# Side-chain substitutions in a nanobody against a sigma factor

The target was a putative RNA polymerase ECF-subfamily sigma factor from Micrococcales.

Target sequence, possibly one domain of the protein: MARQSKAERDAAFTAFMTDATPSLLRTAWLLTGSTDRSQELVQAAFVKTYAAWPKVRSESALAYARRVLVNQKTDTWRKTSREVTVDDVPEHEIRPDNKVEHRDQILRMLDLLPRQQRTIVVLRYYQDLSEQQVADLLGISVGSVKSAGSRGLATLRTAHTSAEGSQR

Starting nanobody, numbered sequentially rather than by an antibody scheme: DVQLVESGGGLVQAGGSLRLSCAASGFTSSTLLMYWGRQAPGKGREWVSGIFVPLDKIYYADSVKGRFTISRDNAKNTLYLQMNNLKPEDTALYYCARLTLDYGGYIYWGQGTQVTVSS

Here is the predicted structure of the unmutated complex.
């Protein structure tokens, strides 16, 4: 049996976290609409992934962590009223090129969706997972993924058209 | 301002010791990973040692295990790397880094401190 040393596993986990954090934070942010909540969920997902690390294959580590992230308990998805003030946002030596208005528009549109539709739309179209992959991840039928995804996209399409037609 | 400032590098004979420091300022409690890396001339960056902050778990690369010790002083917001039994192969620019969960996931880097081990 080819067993990795502890040091090899630790190095691999470190590299994995470095590579995966932006993707997982984006997924959590699209699902929750909250920076604070996203950080909590991603931290929890990494803690759980670390505990499972000896049995997680490196080529599927992101899929494993994403599954852990998305399937956390419903009480971990409860809305928080925490707000980030200007003083809480650190200035970086390298300024991120971030378009705050675009982020607000995406979140406002996703807030129109029921939780299941939002989750499916995010996984299908922002994370580019197949309908089967989403079905397996969520533990629901492919038919349910197709139906909820179609309804979610229709709602987003209507909301986008209304936003473009109104400049008020 | 967020800053990471390394110190403690220098020229040392093989078998010697050095202690590196990385003073941090401006960070929040959202740090996921604190670590040391190194880069020898003409080579890529190499991971050396780190702390997974949520579980306070310490990691070492095989090449330094038993010789290097990572630690931190939370009151001084400082990360340390005690390097013993240094070898010429350890010659590199040593830098500290923090992987944070802030604003889409960001890695802060220090500018590094040079360690040169003579034979």

All structures and binding effects were computed, not measured.

## 1. p.Leu99Ser

The first mutation, p.Leu99Ser, replaced a leucine in the binder's CDR3 loop that lay against target Met17. The variant scored below the starting design and was set aside. It could not be placed reliably on the target. A small, polar serine probably offered methionine too little of the nonpolar surface that leucine had supplied.

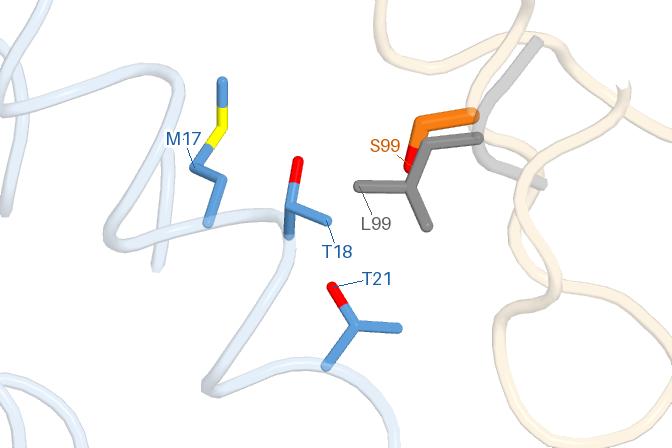
The p.Leu99Ser site, with the old side chain in gray, the new one in orange, and target Met17, Thr18 and Thr21 in blue. In every panel, a dashed line is a polar contact in that particular model; the text goes by what most predictions agree on, which may be fewer bonds.

## 2. p.Phe52Ile + p.Pro54Phe

Both mutations fell in CDR2, where Phe52 nestled among target Phe13, Met17, Phe46, Val47 and Tyr50, and Pro54 met target Gln43. The pair scored below the starting design. No dependable binding geometry emerged. Losing one aromatic ring may have loosened the packing, or adding another in place of a compact proline may have crowded it.

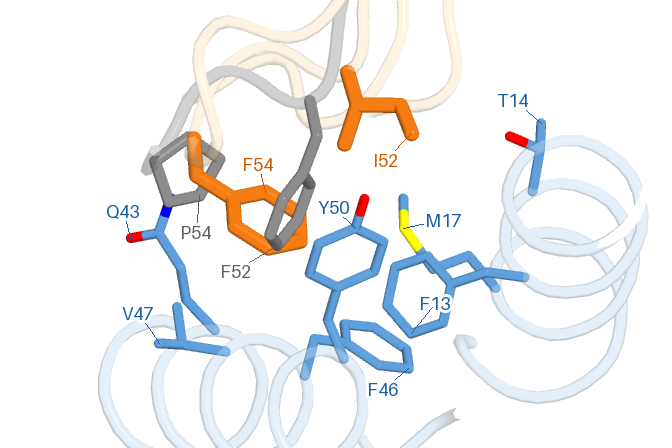
The mutations p.Phe52Ile + p.Pro54Phe near target Phe13, Met17, Gln43, Phe46, Val47 and Tyr50.

## 3. p.Phe52Ile

This step made p.Phe52Ile alone, removing the binder's ring from the same hydrophobic patch. It scored about level with the starting design, which was retained.

Ile52 touched target Phe13, Thr14 and Met17 but no longer reached Phe46, Val47 or Tyr50, while binder Tyr59 gained contact with target Thr14. The new packing may have offset the loss. The comparison also implicated p.Pro54Phe in the decline at step 2, at least alongside Ile52.

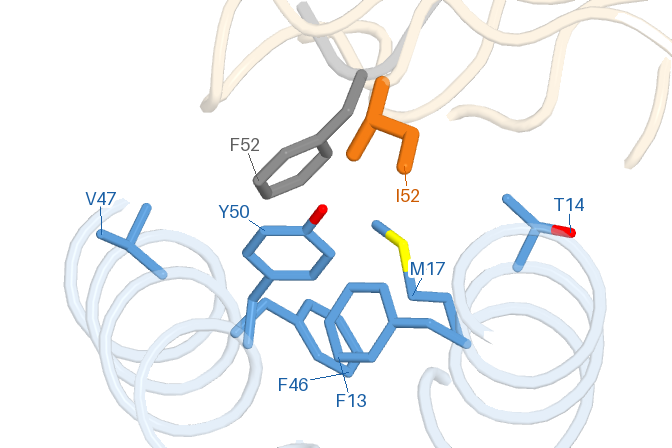
The p.Phe52Ile site among target Phe13, Thr14, Met17, Phe46, Val47 and Tyr50.

## 4. p.Pro54Tyr + p.Leu101Met

Binder Pro54, beside target Gln43, became tyrosine. Methionine replaced Leu101 of CDR3, which had contacted target Leu25, Gln39 and Val42 and formed a backbone hydrogen bond to Gln39. This combination scored below the starting design, and its position on the target was uncertain. Tyrosine's bulk or methionine's extra flexibility could have been responsible.

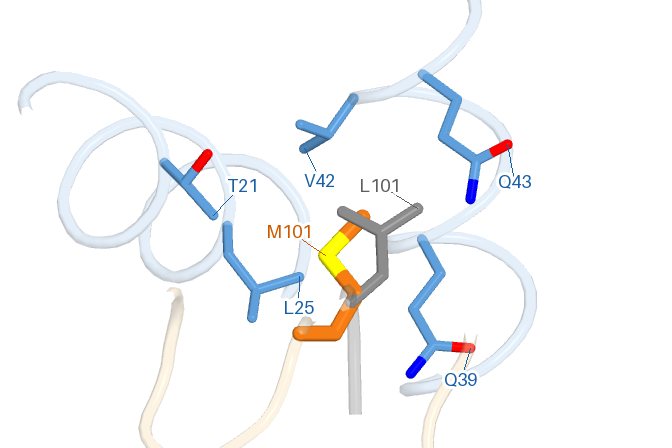
The p.Leu101Met site with target Thr21, Leu25, Gln39, Val42 and Gln43.

## 5. p.Pro54Tyr + p.Tyr106Arg

Tyrosine again replaced the binder proline next to target Gln43, this time with arginine replacing CDR3 Tyr106, which had no lasting target contact. The result scored below the starting design and gave no well-defined complex. Proline restricts backbone rotation, so its loss may have altered the shape of CDR2, although this step did not isolate that effect.

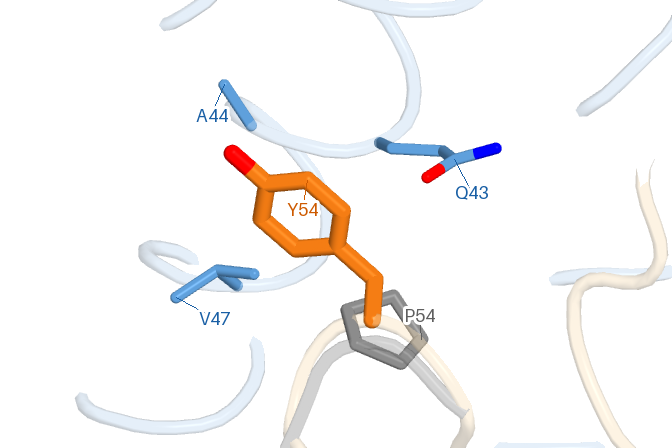
The p.Pro54Tyr site beside target Gln43, Ala44 and Val47.

## 6. p.Ser30Glu

In CDR1, p.Ser30Glu put a longer, negatively charged side chain where serine had only grazed target Gln39. The mutant scored below the starting design, with no reliable bound arrangement. So faint a contact did not explain the decline, though glutamate may have been harder to fit or to strip of water near the target.

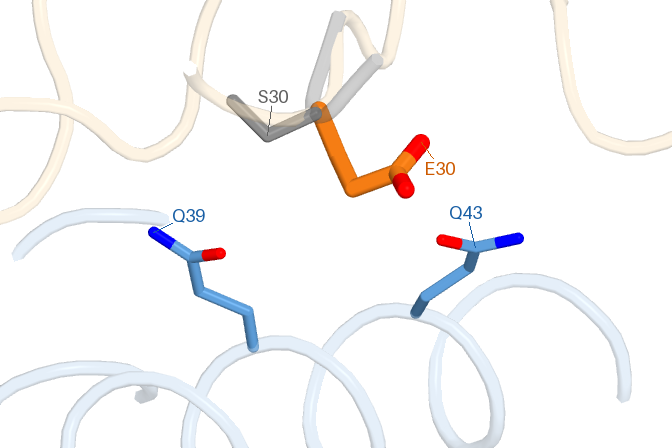
The p.Ser30Glu site with target Gln39 and Gln43.

## 7. p.Phe52Met + p.Gly104Val

Methionine replaced binder Phe52 in the patch around target Phe13 and Met17, and valine replaced CDR3 Gly104, which brushed target Pro22 and Leu25. Together they scored below the starting design. The binding mode was unresolved. A flexible methionine may have filled the patch less well, or valine may have resisted a loop conformation open to glycine.

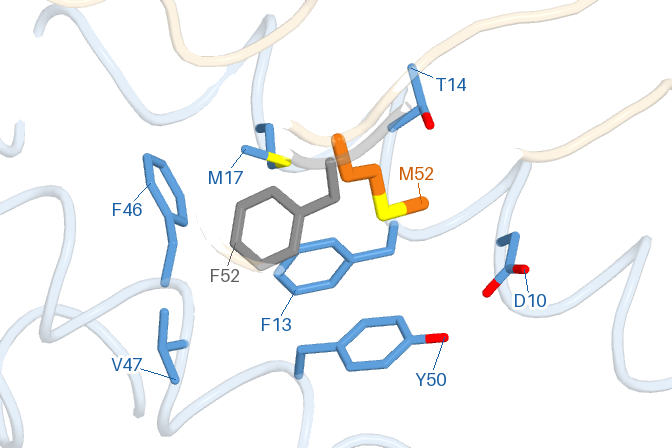
The p.Phe52Met site among target residues including Phe13, Met17, Phe46, Val47 and Tyr50.

## 8. p.Pro54Glu + p.Leu99Gln

Binder Pro54 and Leu99, resting on target Gln43 and Met17 respectively, received polar side chains. The variant scored below the starting design and lacked a trustworthy placement. As in step 1, a polar group may have been a poor partner for target Met17, but the loss of proline could equally have contributed.

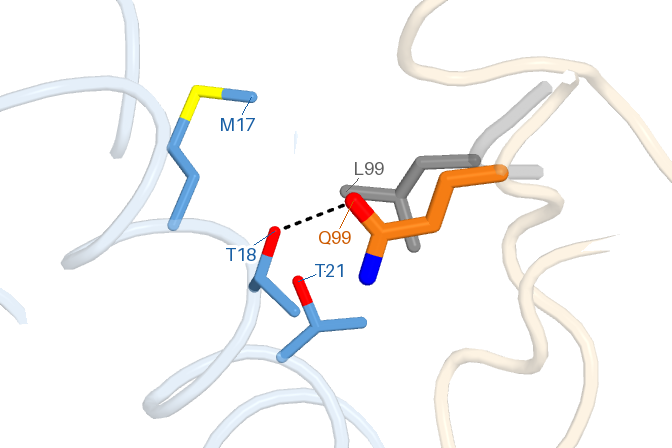
The p.Leu99Gln site with target Met17, Thr18 and Thr21.

## 9. p.Asp102Asn

The mutation p.Asp102Asn neutralized a CDR3 residue in marginal contact with target Gln39. It scored roughly on a par with the starting design and was not carried forward. Asn102 made the same light contact, which suggested that the negative charge at this position contributed little.

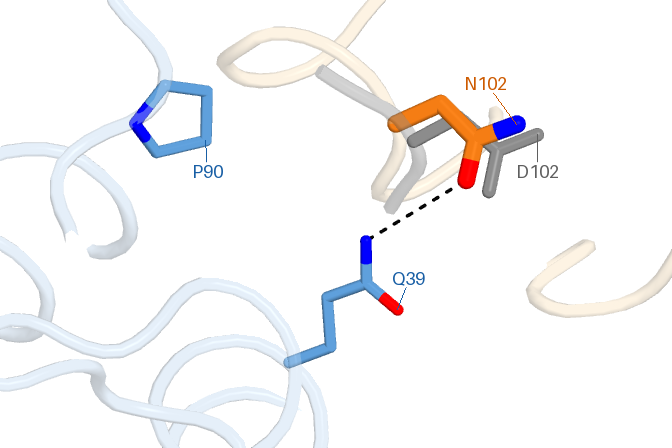
The p.Asp102Asn site with target Gln39 and Pro90.

## 10. p.Phe52Leu + p.Pro54Gln

Leucine took the place of binder Phe52 in the target's hydrophobic patch, and glutamine that of binder Pro54 against target Gln43. The double mutant scored below the starting design. Its contacts could not be assigned with confidence. Every variant lacking Pro54 had now fallen short, consistent with a role in shaping the loop, though each also carried a second mutation.

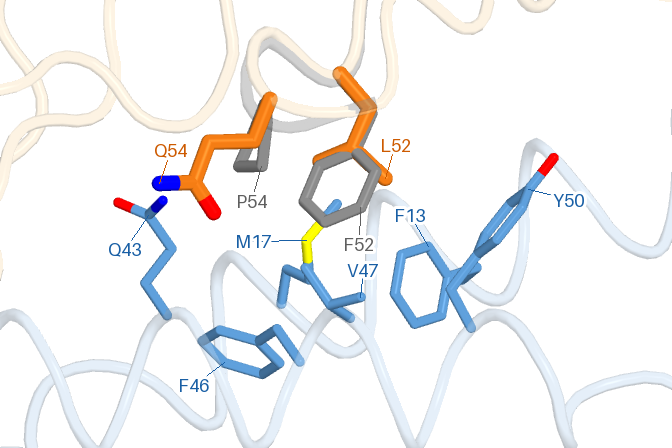
The p.Phe52Leu + p.Pro54Gln variant laid onto the earlier design's pose, with target Phe13, Met17, Gln43, Phe46, Val47 and Tyr50.

## 11. p.Phe52Trp + p.Tyr103Ile

This step enlarged the binder ring that sat among target Phe13, Met17, Phe46, Val47 and Tyr50, and replaced CDR3 Tyr103, which had no consistent partner on the target. It scored below the starting design, and no convincing complex was predicted. Tryptophan may have been too large for the patch, or Tyr103 may have supported its own loop.

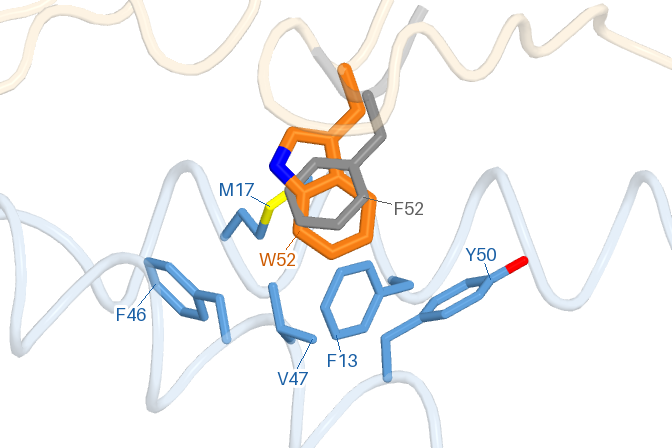
The p.Phe52Trp site among target Phe13, Met17, Phe46, Val47 and Tyr50.

## 12. p.Asp102Lys + p.Gly104Ser

These mutations altered peripheral CDR3 residues: Asp102 skimmed target Gln39, and Gly104 skimmed target Pro22 and Leu25. The pair scored below the starting design, leaving the bound orientation in doubt. Neutralizing Asp102 had been tolerated, but a long, positive side chain might not have been. Alternatively, as in step 7, the loop may have needed glycine's freedom.

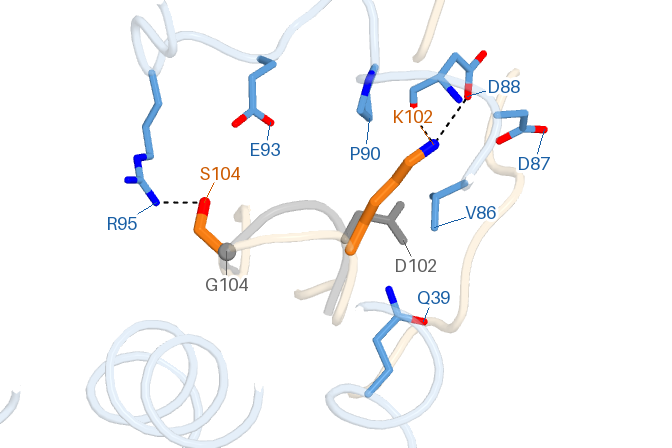
The mutations p.Asp102Lys + p.Gly104Ser with target residues including Gln39, Asp87, Asp88, Glu93 and Arg95.

## 13. p.Leu33Val

In CDR1, p.Leu33Val shortened a side chain that pressed against target Thr14 and Met17. The variant scored above the starting design and became the best design so far.

Val33 touched the same residues only lightly, so added contact did not account for the gain. A smaller hydrophobic side chain may have let the surrounding binder surface settle more comfortably against the target helix.

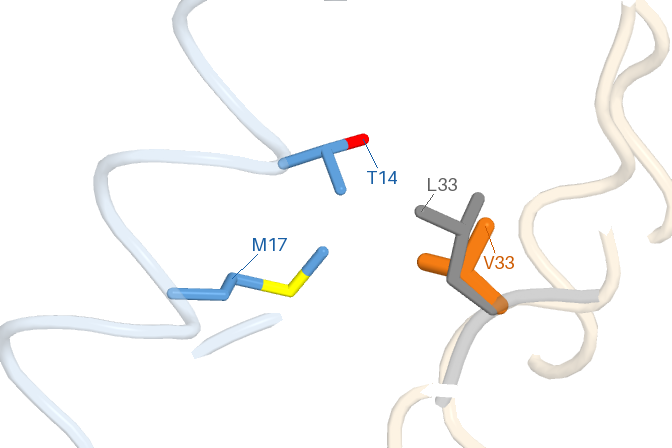
The p.Leu33Val site with target Thr14 and Met17, the old binder laid onto the new pose.

## 14. p.Phe52Ile

With Val33 in place, p.Phe52Ile was tried again. Binder Phe52 now contacted target Phe13, Met17, Val47 and Tyr50. The variant scored far below the best design so far and was dropped.

No reliable placement was found, although the same mutation had been neutral in step 3. Binder positions 33 and 52 both bordered target Met17, so shrinking both may, in this background, have left too little packing there.

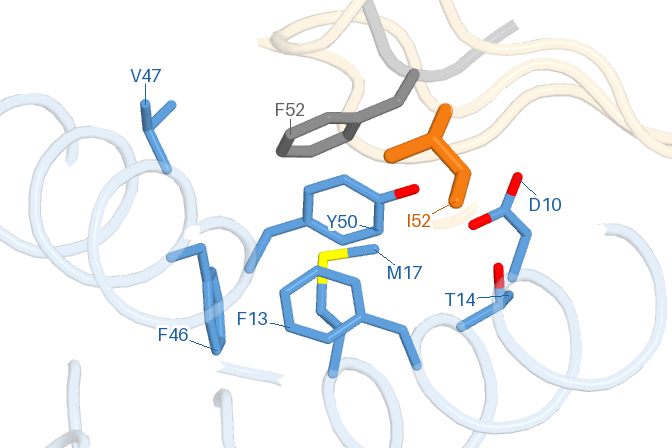
The p.Phe52Ile site with target residues including Phe13, Met17, Val47 and Tyr50.

## 15. p.Tyr106Arg + p.Ile107Val

Adjacent CDR3 residues changed together: Tyr106, which had no persistent target contact, and Ile107, by now only just touching target Thr18. Scoring above the best design so far, this variant took its place, and both mutations joined Val33.

Arg106 found no steady partner, and Val107 still only brushed target Thr18, but binder Leu32 gained contact with target Gln43. The benefit may have been indirect, through loop shape or overall charge, and could not be credited to either mutation alone.

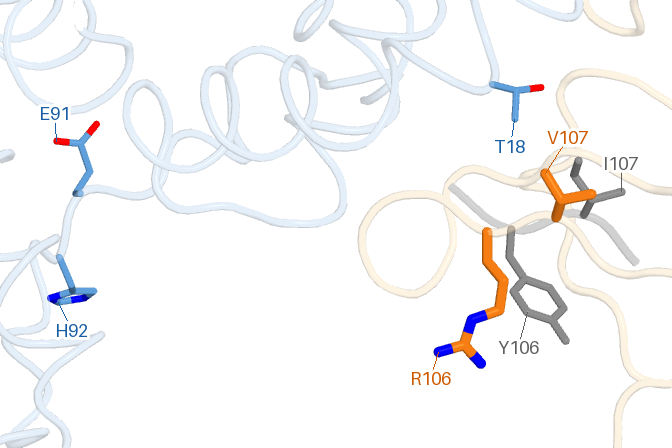
The mutations p.Tyr106Arg + p.Ile107Val with target Thr18, Glu91 and His92.

## 16. p.Val33Trp

The mutation p.Val33Trp introduced a large aromatic side chain where the binder's valine rested on target Thr14. It scored far below the best design so far, so valine stayed. The mutant had no credible bound geometry. Together with valine's advantage over leucine, this suggested that there was little room between position 33 and the target helix.

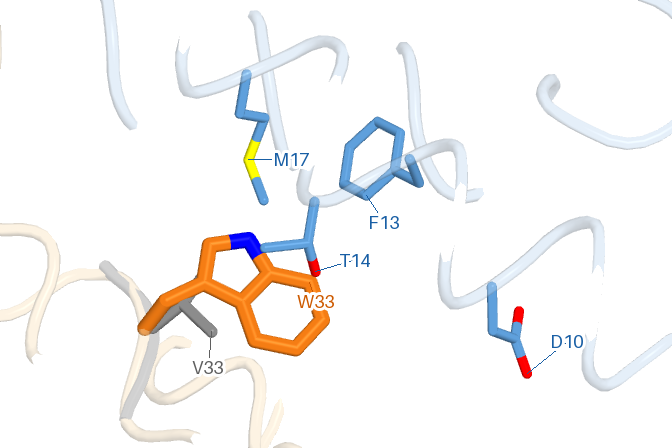
The p.Val33Trp variant laid onto the earlier design's pose, with target Asp10, Phe13, Thr14 and Met17.

## 17. p.Leu101Arg + p.Asp102Ser

Arginine replaced binder Leu101, which lay against target Leu25 and Gln39 and hydrogen-bonded to the latter through its backbone. Serine replaced binder Asp102, at the fringe of the same glutamine. The pair scored far below the best design so far and was discarded.

The new contacts were indeterminate. A long, charged arginine beside the target's nonpolar Leu25 was a plausible cause, though a contribution from serine could not be excluded.

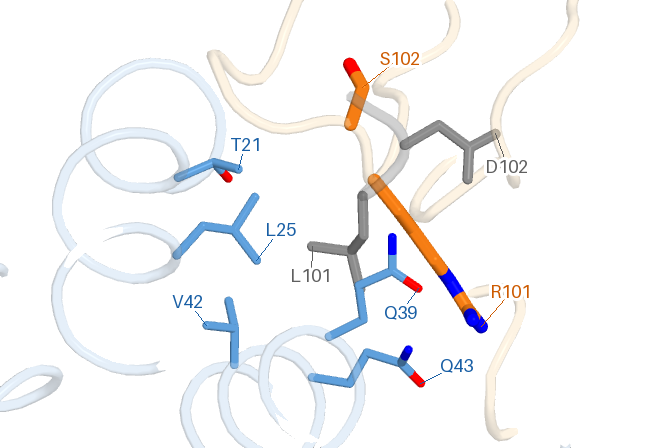
The mutations p.Leu101Arg + p.Asp102Ser with target Thr21, Leu25, Gln39, Val42 and Gln43.

## 18. p.Phe52Ile + p.Leu101Thr

Isoleucine replaced binder Phe52, then in contact with target Phe13, Met17, Phe46, Val47 and Tyr50. Threonine replaced binder Leu101, which met target Leu25 and Gln39. The combination scored above the best design so far, and both mutations were kept.

Ile52 lay against target Asp10 and Met17. Thr101 preserved the contacts with target Leu25 and Gln39 and hydrogen-bonded to Gln39, which also gained a backbone hydrogen bond with binder Ser30. Binder Leu32 exchanged target Phe46 for Thr21, binder Val33 gained target Met17, and binder Asp62 lost its hydrogen bond to target Ser5.

A small, polar threonine may have allowed a shift that suited the shorter Ile52. However, Arg106 and Val107 had also been absent in step 14, so the reversal could not be assigned to threonine alone.

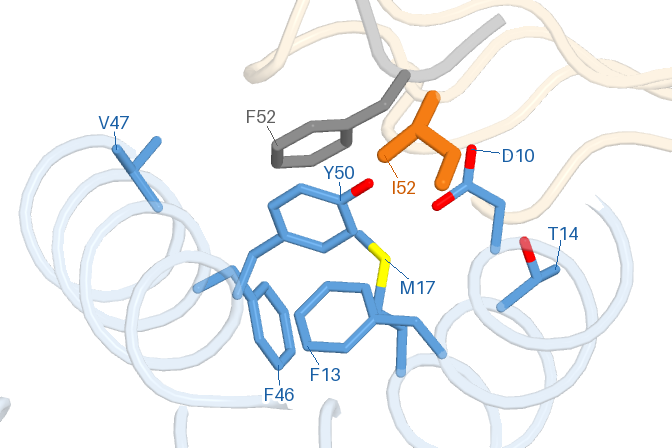
The p.Phe52Ile site with target Asp10, Phe13, Thr14, Met17, Phe46, Val47 and Tyr50.

## The resulting design

The best design overall came from step 18 and carried p.Leu33Val + p.Phe52Ile + p.Leu101Thr + p.Tyr106Arg + p.Ile107Val. It scored far above the starting design, and its interface was predicted with moderate confidence.

Final sequence: DVQLVESGGGLVQAGGSLRLSCAASGFTSSTLVMYWGRQAPGKGREWVSGIIVPLDKIYYADSVKGRFTISRDNAKNTLYLQMNNLKPEDTALYYCARLTTDYGGRVYWGQGTQVTVSS

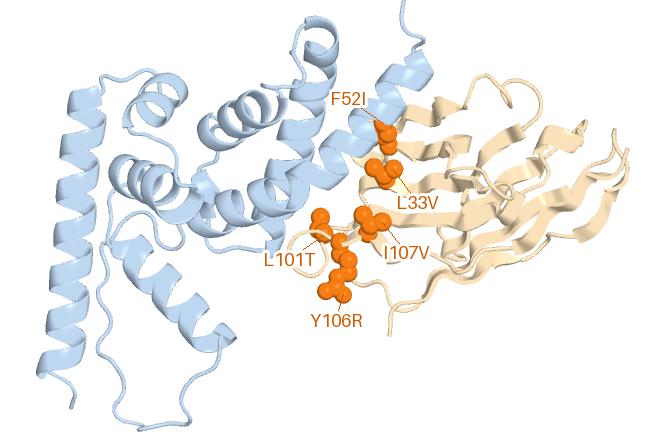
The whole final complex, with the target in pale blue, the binder in pale orange and the side chains that differ from the start as orange spheres.

## What the target asked of a binder

The predictions favored closely fitted nonpolar side chains against the target's helices. Binder Val33, Ile52 and Leu99 converged on target Met17, while binder Leu55 covered target Phe13, Val47 and Tyr50. Position 33 did best when small, and position 99 when hydrophobic. At position 52, phenylalanine served in several backgrounds, whereas isoleucine depended strongly on the rest of the binder. Binder Trp47 and Tyr59 covered target Ala7 and Ala11 but, like Leu55, were never varied.

Around target Gln39, the preferred design used small hydrogen-bonding residues, Ser30 and Thr101, with binder Leu32 and Pro54 against nearby target Gln43. Binder Arg106 and Val107 were favored as a pair despite making little direct contact.

The predictions argued against tryptophan at binder position 33, glutamate at 30 and serine at 99. On the weaker evidence of paired mutations, they also disfavored tryptophan at 52, arginine at 101 and the replacement of Pro54 or Gly104. Like charges remained close at binder Lys57 and target Lys6, and at binder Asp62 and target Glu8, but no step tested whether relieving them would improve predicted binding.